# Substitutions in an antibody Fv against a Melioribacter HMA domain

A histidine, the second of two set between a pair of cysteines, marks the site on this HMA domain-containing protein from Melioribacter. Structures and binding changes alike are computed by a model that assesses predicted interfaces; none is measured.

Target: MNPSGLLFIQYNQEQIYIRKCYKAYKNGGIMQNKEFKIEGMSCHHCVMAVKKELSSLDLESAEVEIGKAVVSYDESKVTEEQIKSAIEEAGYKVVES

Starting Fv: VH: EVQLQQSGPVLVKPGASVKISCKASGYDFLYGFLHWVRQSNGKSLEWIGRILAKSGRTSYKHNFKDKASLTVDKSSSTAYMELHSLTSEDSAVYYCARQHLDYWGQGTTLTVSS VL: QAVVTQESALTTSPGETVTLTCRSSTGAVGEGLEANWVQEKPDHLFTGLIAGTSNRLPGVPARFSGSLIGDKAALTITGAQTEDEAIYFCALFSDDSYVFGGGTKLTVL

In silico complex, binder last:
């Protein structure tokens, strides 16, 4: 490998790293993964109702089962309060903070 | 203990409106949809609609959308159903029921005299 | 419109196992169409027994159980008692609403 090819490879890796940092900074977000414990769910349609309300939010993911939702989201796009409100709009109470 | 206490029996003439109350106690009224159901001639049950006290959000069965109006008063933990343009076909016992249909009010008999 | 069909009447004896069924005209009972079971005793006394097809509600005696039998919901009373004489309604849930069956009158002799 000639010296120019080696420098080009290291330069590109630094540019990729800088772009990843700049993209993360420019998005301004902190990714969260949080479990919300939910009272009042006793059935599969309860799970579907919570999923439906959460689908209106710009979330990275939501895993819903009876008694809880595990949600991944960008704090700059969605607040914890918005997630709680969506779950509660399905009729169920979020019981831990 | 959970209780749903409804207003007393009502006798009205055709064309009238009536407002039936359902006072909740023993649980957090803001959560869990409260359902309204009627029973005609002691036979089948018909679902009318539901309301979530926290937001006031409602859903109605299609044929009750212009017949029933559901509201809540959070401060008194009381739900209301107003029934409009009553006919003799609306004579029934009306119930409120908590989410999952676990606890029911005692029923309110509505008689629309012909 | 969906029609929910139940047996009109069943007779059993104390200590016997009895099963009530609930069928929808629009599809199989299952995850997309779940059943609730409600008991009506004299003087309009309604009490929930089962939600989500198989989940016994708090305070309901263990002799009551909900299940699927083929495409129907089922309420089984294992070791029926005289106080179980009542009318049992099935309610099927979809699209934020319930549709009730006509009720099954259970007689315990």
């Amino acid at each position: 490998m000639n010296p120019s090819g080696l420098l080009f490879i290291q330069y590109n890796q630094e540019q990729i790293y800088i772009r990843k940092c700049y993209k993360a900074y420019k998005n301004g977000g902190i990714m969260q993964n949080k479990e919300f414990k939910i009272e009042g769910m006793s059935c599969h349609h309860c799970v579907m109702a919570v999923k439906k309300e959460l689908s209106s939010l710009d979330l990275e993911s939501a895993e819903v089962e009876i008694g809880k939702a595990v949600v991944s989201y960008d704090e700059s796009k969605v607040t914890e309060e918005q997630i709680k409100s969506a779950i509660e709009e399905a009729g169920y109470k979020v019981v831990e903070s | 203990e959970v209780q749903l206490q409804q207003s007393g029996p009502v006798l009205v003439k055709p064309g009238a409106s009536v407002k039936i109350s359902c006072k909740a106690s023993g649980y957090d009224f803001l959560y869990g949809f409260l359902h309204w159901v009627r029973q005609s001639n002691g036979k089948s049950l018909e679902w009318i609609g539901r309301i979530l006290a926290k937001s006031g959000r409602t859903s109605y069965k299609h044929n009750f959308k212009d017949k029933a109006s559901l509201t809540v008063d959070k401060s008194s933990s009381t739900a209301y159903m107003e029934l409009h343009s009553l006919t003799s076909e609306d004579s029934a016992v009306y119930y409120c029921a908590r989410q999952h249909l676990d606890y029911w009010g005692q029923g309110t008999t509505l008689t629309v005299s012909s | 419109q969906a029609v929910v069909t139940q047996e009109s009447a069943l007779t059993t004896s104390p200590g016997e196992t009895v099963t009530l069924t609930c069928r929808s005209s629009t599809g199989a009972v299952g995850e997309g169409l779940e059943a609730n079971w409600v008991q009506e005793k004299p003087d309009h006394l309604f009490t929930g027994l089962i939600a989500g097809t198989s989940n016994r509600l708090p305070g309901v005696p263990a002799r009551f159980s909900g299940s699927l039998i083929g495409d129907k919901a089922a309420l089984t009373i294992t070791g029926a008692q005289t106080e179980d004489e009542a009318i049992y309604f099935c309610a099927l849930f979809s699209d934020d609403s319930y549709v009730f069956g006509g009720g099954t009158k259970l007689t315990v002799l």

Numbering is sequential along each chain rather than by an antibody scheme. Binder residues are labelled heavy or light, and unlabelled residues are the target's. Initially, the light chain meets Ser42, His44 and His45, while the heavy chain mainly covers Glu88 to Lys93, an acidic helix end and its adjoining loop. Each mutant is compared with the reference, the best design so far.

## Heavy Phe33Val, light Glu34Met and light Phe93Leu

These substitutions are predicted to impair binding severely. In the reference, heavy Phe33 rests on Ala90 and Gly91, light Phe93 lies against His45, and light Glu34 hydrogen-bonds to His44 and His45. The mutant cannot be placed reliably, but losing two rings and a carboxylate plausibly undermines both patches.

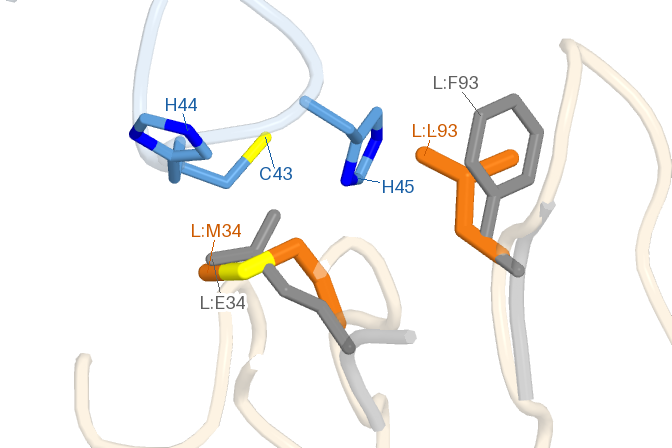
Light Glu34Met and light Phe93Leu are overlaid on the reference pose, with old side chains gray, new ones orange and target Cys43, His44 and His45 blue. Each close-up shows one of several predicted models, with close polar atoms joined by dashes; some don't hold up in repeat predictions, and the text doesn't count them.

## Heavy Phe33Trp, light Glu31Leu and light Asn55Lys

This combination is predicted to improve binding and becomes the reference. In CDR-H1, heavy Trp33 keeps the Ala90 packing and exchanges Gly91 contact for a hydrogen bond to the Ala90 backbone, which a phenyl ring cannot donate. Light Leu31 still lies against His44, while light Lys55 loses asparagine's bond to the Ser42 backbone. The indole may explain the gain, but its effect is not isolated.

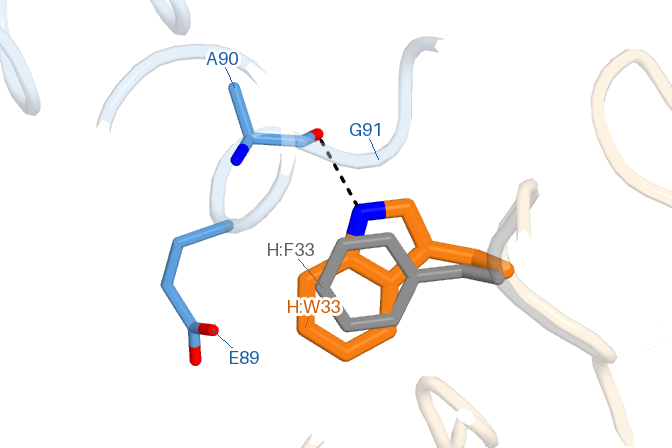
Heavy Phe33Trp is shown with target Glu89, Ala90 and Gly91.

## Light Glu34Asp

Light Glu34Asp, in CDR-L1, is predicted to impair binding and is dropped. Aspartate retains the bonds to the His44 and His45 backbone, but loses the bond to the His45 side chain and the packing against Cys43 and His44. With charge unchanged, glutamate's extra methylene probably allows a fuller fit.

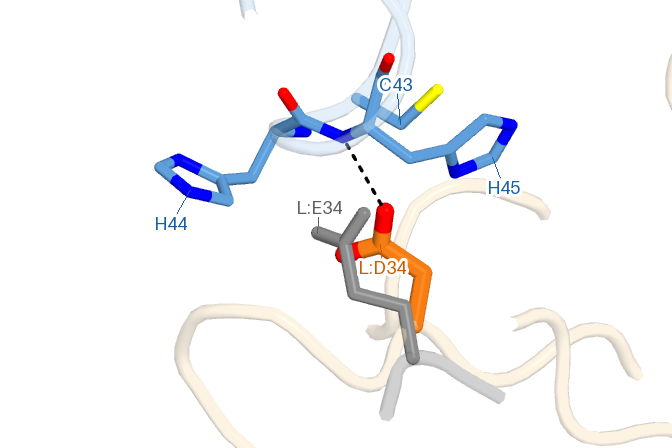
Light Glu34Asp appears beside target Cys43, His44 and His45.

## Heavy Leu52Gly, heavy Lys54Tyr and light Leu33Ala

Together these are predicted to impair binding greatly, so the reference stands. They remove heavy Leu52's packing against Glu89 and Gly91, heavy Lys54's salt bridge to Glu88, and light Leu33's marginal contact with His45. No dependable pose emerges, so blaming the two CDR-H2 losses remains an inference.

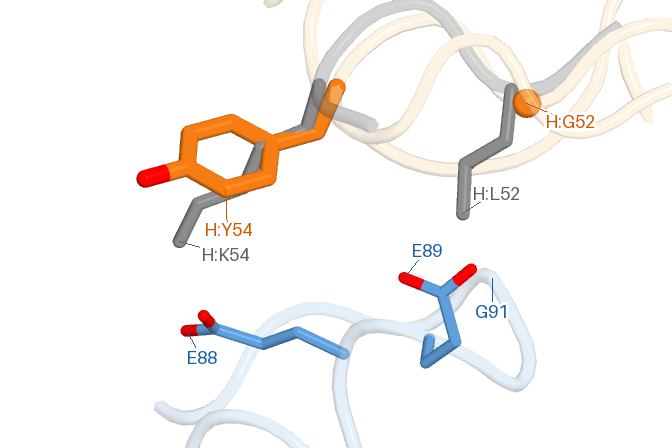
Heavy Lys54Tyr and heavy Leu52Gly are superimposed on the reference pose near target Glu88, Glu89 and Gly91.

## Light Gly52Arg

Light Gly52Arg is predicted to impair binding sharply and is discarded. This CDR-L2 glycine just grazes Ser42 and Cys43. The mutant's placement is uncertain, but arginine probably finds too little room against the target loop. A residue with little contact can still be hard to replace.

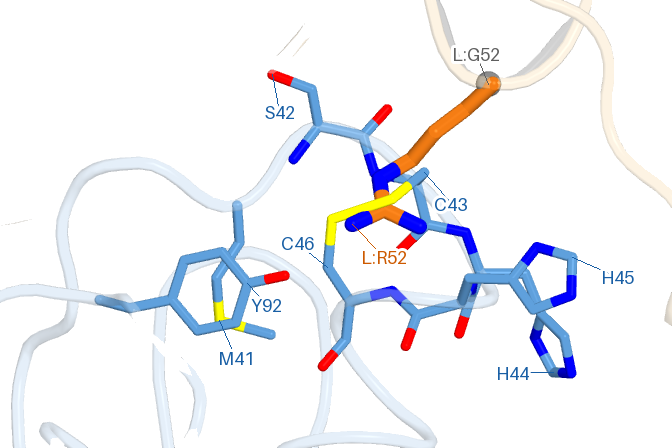
Light Gly52Arg is laid onto the reference pose beside target Met41 through Cys46 and Tyr92.

## Heavy Tyr31Leu

A large impairment of binding is predicted for heavy Tyr31Leu, and the CDR-H1 tyrosine stays. Both side chains pack against Glu88 and Lys93, although in the mutant heavy Leu52 loses contact with Gly91. These contacts hardly explain so large an effect; a broad ring may support the two long target side chains better than branched leucine.

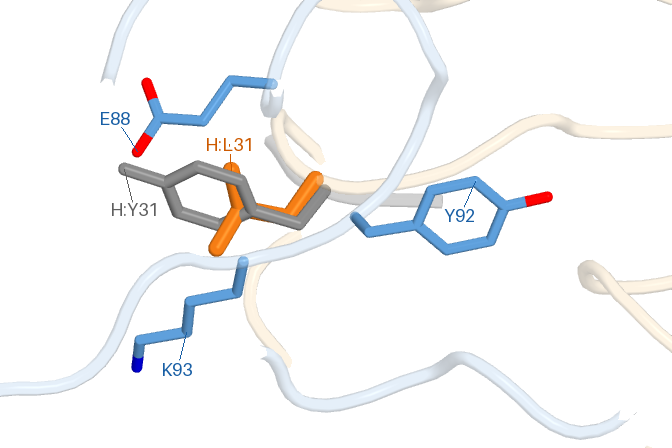
Heavy Tyr31Leu is drawn with target Glu88, Tyr92 and Lys93.

## Heavy Leu52Asn

Heavy Leu52Asn is predicted to impair binding and is not kept. Packing against Glu89 and Gly91 gives way to hydrogen bonds with the Glu88 and Glu89 backbone. Gly91 gains contacts with heavy Gln99 but loses its backbone bond to heavy Gly32. The new polar bonds, which must compete with water, apparently fail to repay these losses.

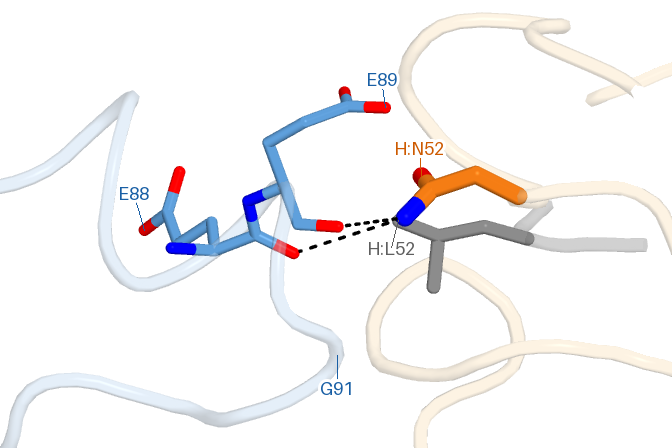
Heavy Leu52Asn appears with target Glu88, Glu89 and Gly91.

## Heavy Lys54Arg

Heavy Lys54Arg, in CDR-H2, is predicted to improve binding and is carried forward. Lysine forms a salt bridge with Glu88, whereas arginine lies along Glu88, pairs with Glu89 and hydrogen-bonds to Ser85. Its longer reach and broad guanidinium group probably suit this acidic helix face.

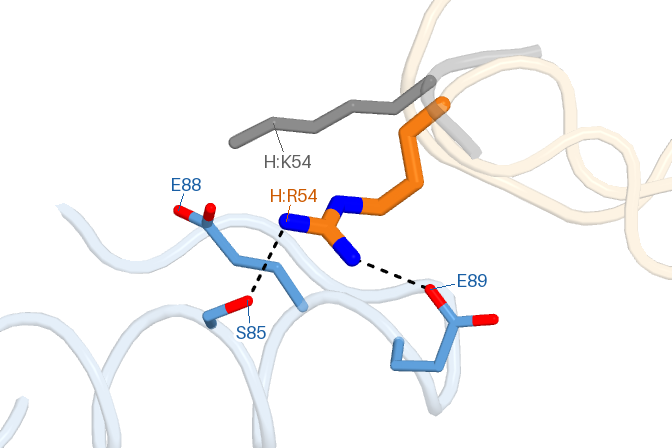
Heavy Lys54Arg is shown beside target Ser85, Glu88 and Glu89.

## Heavy Gly32Glu

Heavy Gly32Glu is predicted to impair binding, leaving the reference unchanged. The backbone-to-backbone bond between this CDR-H1 position and Gly91 dwindles to a glancing contact. Heavy Gln99 also shifts from Tyr92 to the Gly91 backbone, and heavy Asp28 approaches the like-charged Glu39. Adding a side chain seems to disturb how the loop sits.

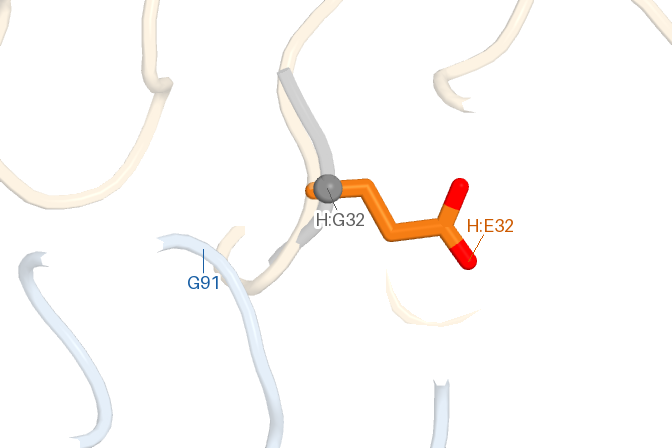
Heavy Gly32Glu is drawn with target Gly91.

## Light Leu31Asp, light Gly32Asp and light Tyr98Phe

Predicted binding is about the same with these substitutions, and the reference remains. In CDR-L1, light Asp31 packs against His44 as leucine does, suggesting that this contact needs no hydrophobic residue. Light Asp32 loses glycine's backbone bond to His45, and light position 98 has no persistent target contact before or after.

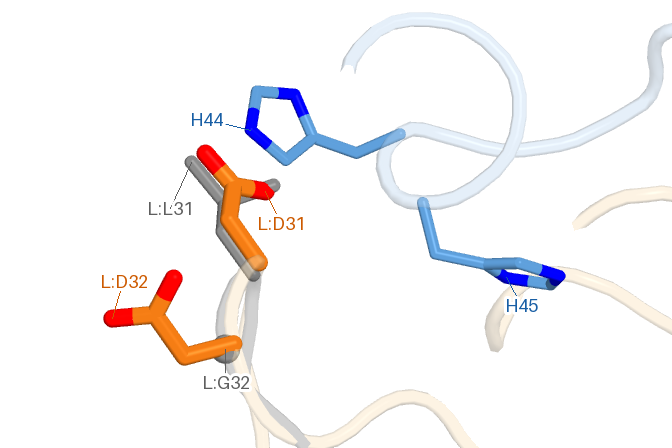
Light Leu31Asp and light Gly32Asp appear with target His44 and His45.

## Heavy Tyr31Leu, light Glu34Tyr and light Ala51Tyr

This set is predicted to impair binding severely and is dropped. No reliable complex is obtained. Heavy Tyr31Leu is already costly alone; in addition, light Tyr34 removes the carboxylate that engages both histidines, and light Tyr51 may crowd Ser42, which the framework alanine only brushes. Their separate shares are unknown.

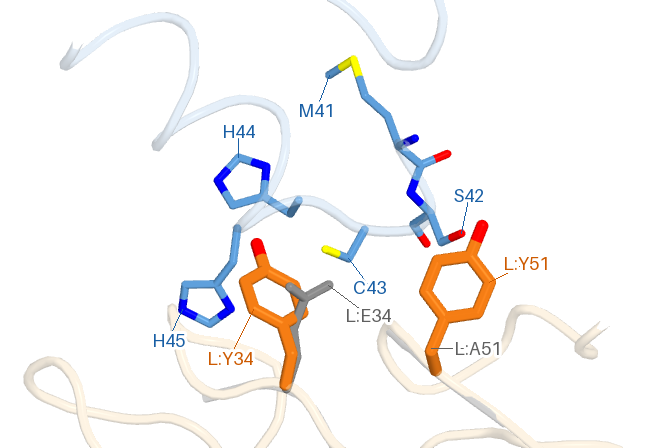
Light Glu34Tyr and light Ala51Tyr are overlaid on the reference pose near target Met41 through His45.

## Light Tyr98Phe

On its own, light Tyr98Phe leaves predicted binding essentially unchanged and is not adopted. Neither ring at this CDR-L3 position makes lasting contact with the target, so the hydroxyl appears dispensable.

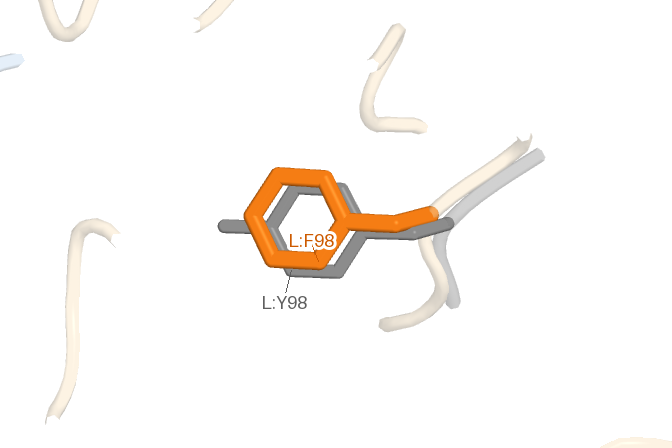
Light Tyr98Phe is shown with no target residue close enough to draw.

## Heavy Gln99Glu, light Leu31Asp and light Gly32Asp

These substitutions are predicted to improve binding, and all three enter the reference. In CDR-H3, heavy Gln99 packs against and hydrogen-bonds to Tyr92, whereas glutamate only skims Tyr92 and His45. Light Asp31 keeps the His44 contact, and light Asp32 again loses the His45 bond.

The contacts do not explain the gain. Because both aspartates make little difference alongside the neutral light Tyr98Phe, heavy Gln99Glu is the likeliest contributor, perhaps through electrostatics near His45, though it is not tested alone.

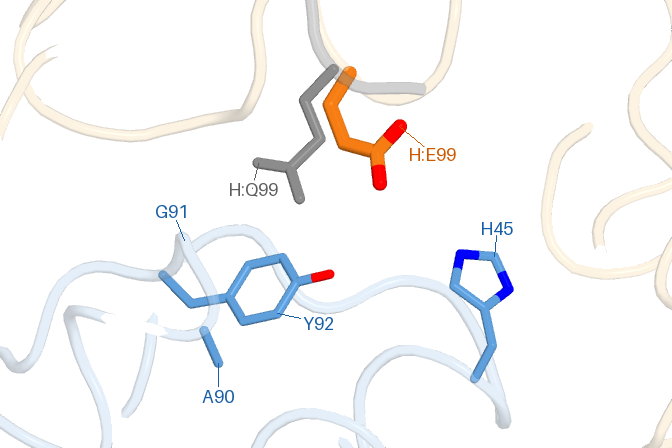
Heavy Gln99Glu is drawn among target His45, Ala90, Gly91 and Tyr92.

## Heavy Asp28Asn, heavy Leu52Ser and light Phe93Pro

Binding is predicted to be greatly impaired in this mutant, which is set aside. It removes the charge that pairs heavy Asp28 with Lys93, the heavy Leu52 surface covering Glu89 and Gly91, and the light Phe93 ring against His45. Proline may also reshape CDR-L3, but the pose is uncertain and the effects cannot be separated.

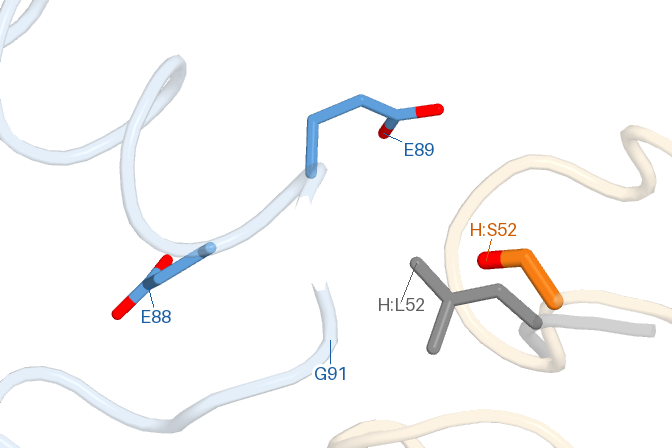
Heavy Leu52Ser is superimposed on the reference pose beside target Glu88, Glu89 and Gly91.

## Heavy Gly32Tyr, light Glu34Asp and light Lys55Asn

The three together are predicted to impair binding sharply, and none is retained. Heavy Tyr32 loses the Gly91 backbone bond, and neighbouring heavy Tyr31 loses a hydrogen bond to Glu88. Light Asp34 preserves the histidine bonds here but packs against His45 instead of His44. Light Asn55 regains its Ser42 bond, apparently too little to offset changes at two sensitive positions.

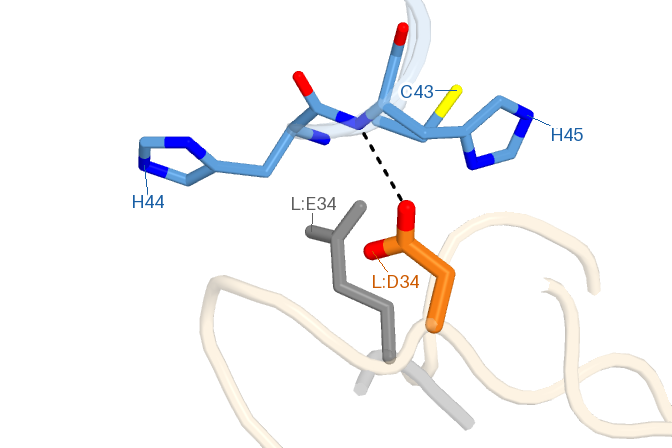
Light Glu34Asp is shown with target Cys43, His44 and His45.

## Heavy Trp33Phe, heavy Glu99Gln and light Asp31Glu

Restoring these starting residues is predicted to impair binding, so the reference holds. Heavy Phe33 trades the Ala90 backbone bond for packing against Gly91, heavy Gln99 recovers its Tyr92 contacts, and light Glu31 adds a backbone bond to His44. The decline despite added contacts fits a preference for heavy Trp33, heavy Glu99 or both, without isolating either.

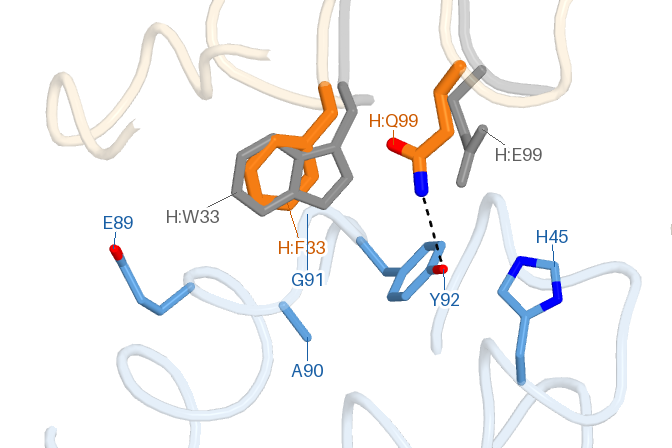
Heavy Trp33Phe and heavy Glu99Gln appear with target His45 and Glu89 through Tyr92.

## The resulting design

The best design overall carries heavy Phe33Trp, heavy Lys54Arg, heavy Gln99Glu, light Glu31Asp, light Gly32Asp and light Asn55Lys. It is predicted to bind far better than the starting Fv, and its interface is modelled with confidence.

Final Fv: VH: EVQLQQSGPVLVKPGASVKISCKASGYDFLYGWLHWVRQSNGKSLEWIGRILARSGRTSYKHNFKDKASLTVDKSSSTAYMELHSLTSEDSAVYYCAREHLDYWGQGTTLTVSS VL: QAVVTQESALTTSPGETVTLTCRSSTGAVGDDLEANWVQEKPDHLFTGLIAGTSKRLPGVPARFSGSLIGDKAALTITGAQTEDEAIYFCALFSDDSYVFGGGTKLTVL

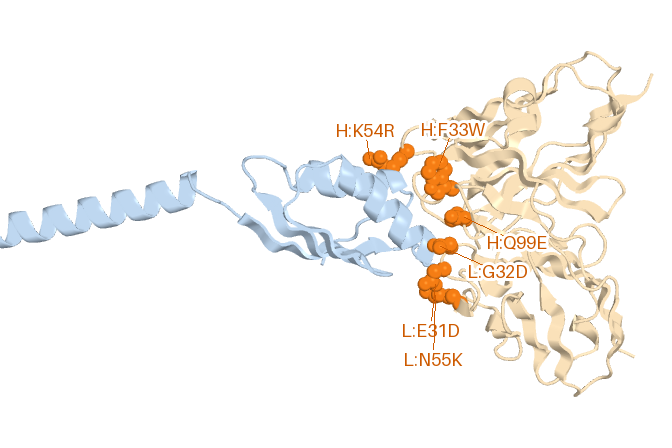
The whole final complex shows the target in pale blue and the binder in pale orange, with side chains that differ from the start as orange spheres.

## What the target wants from a binder

Along the acidic helix and its loop, the predictions favor an aromatic heavy Tyr31 against Glu88 and Lys93, a compact heavy Gly32 bonded to Gly91, and a nonpolar heavy Leu52 over Glu89 and Gly91. Arginine is preferred to lysine at heavy position 54. Heavy Asp28, heavy Ser55 and heavy Arg57 supply further polar contacts, untested individually. The indole donor of heavy Trp33 and the acid of heavy Glu99 are supported only in combinations.

At the histidines, the predictions favor the full-length carboxylate of light Glu34 and a small light Gly52 nearby. Light Phe93 provides a ring against His45, though its contribution is not isolated, while light positions 31 and 98 appear tolerant. The computed results argue against adding bulk at heavy Gly32 or light Gly52, shortening light Glu34, or trading the packing of heavy Leu52 for hydrogen bonds.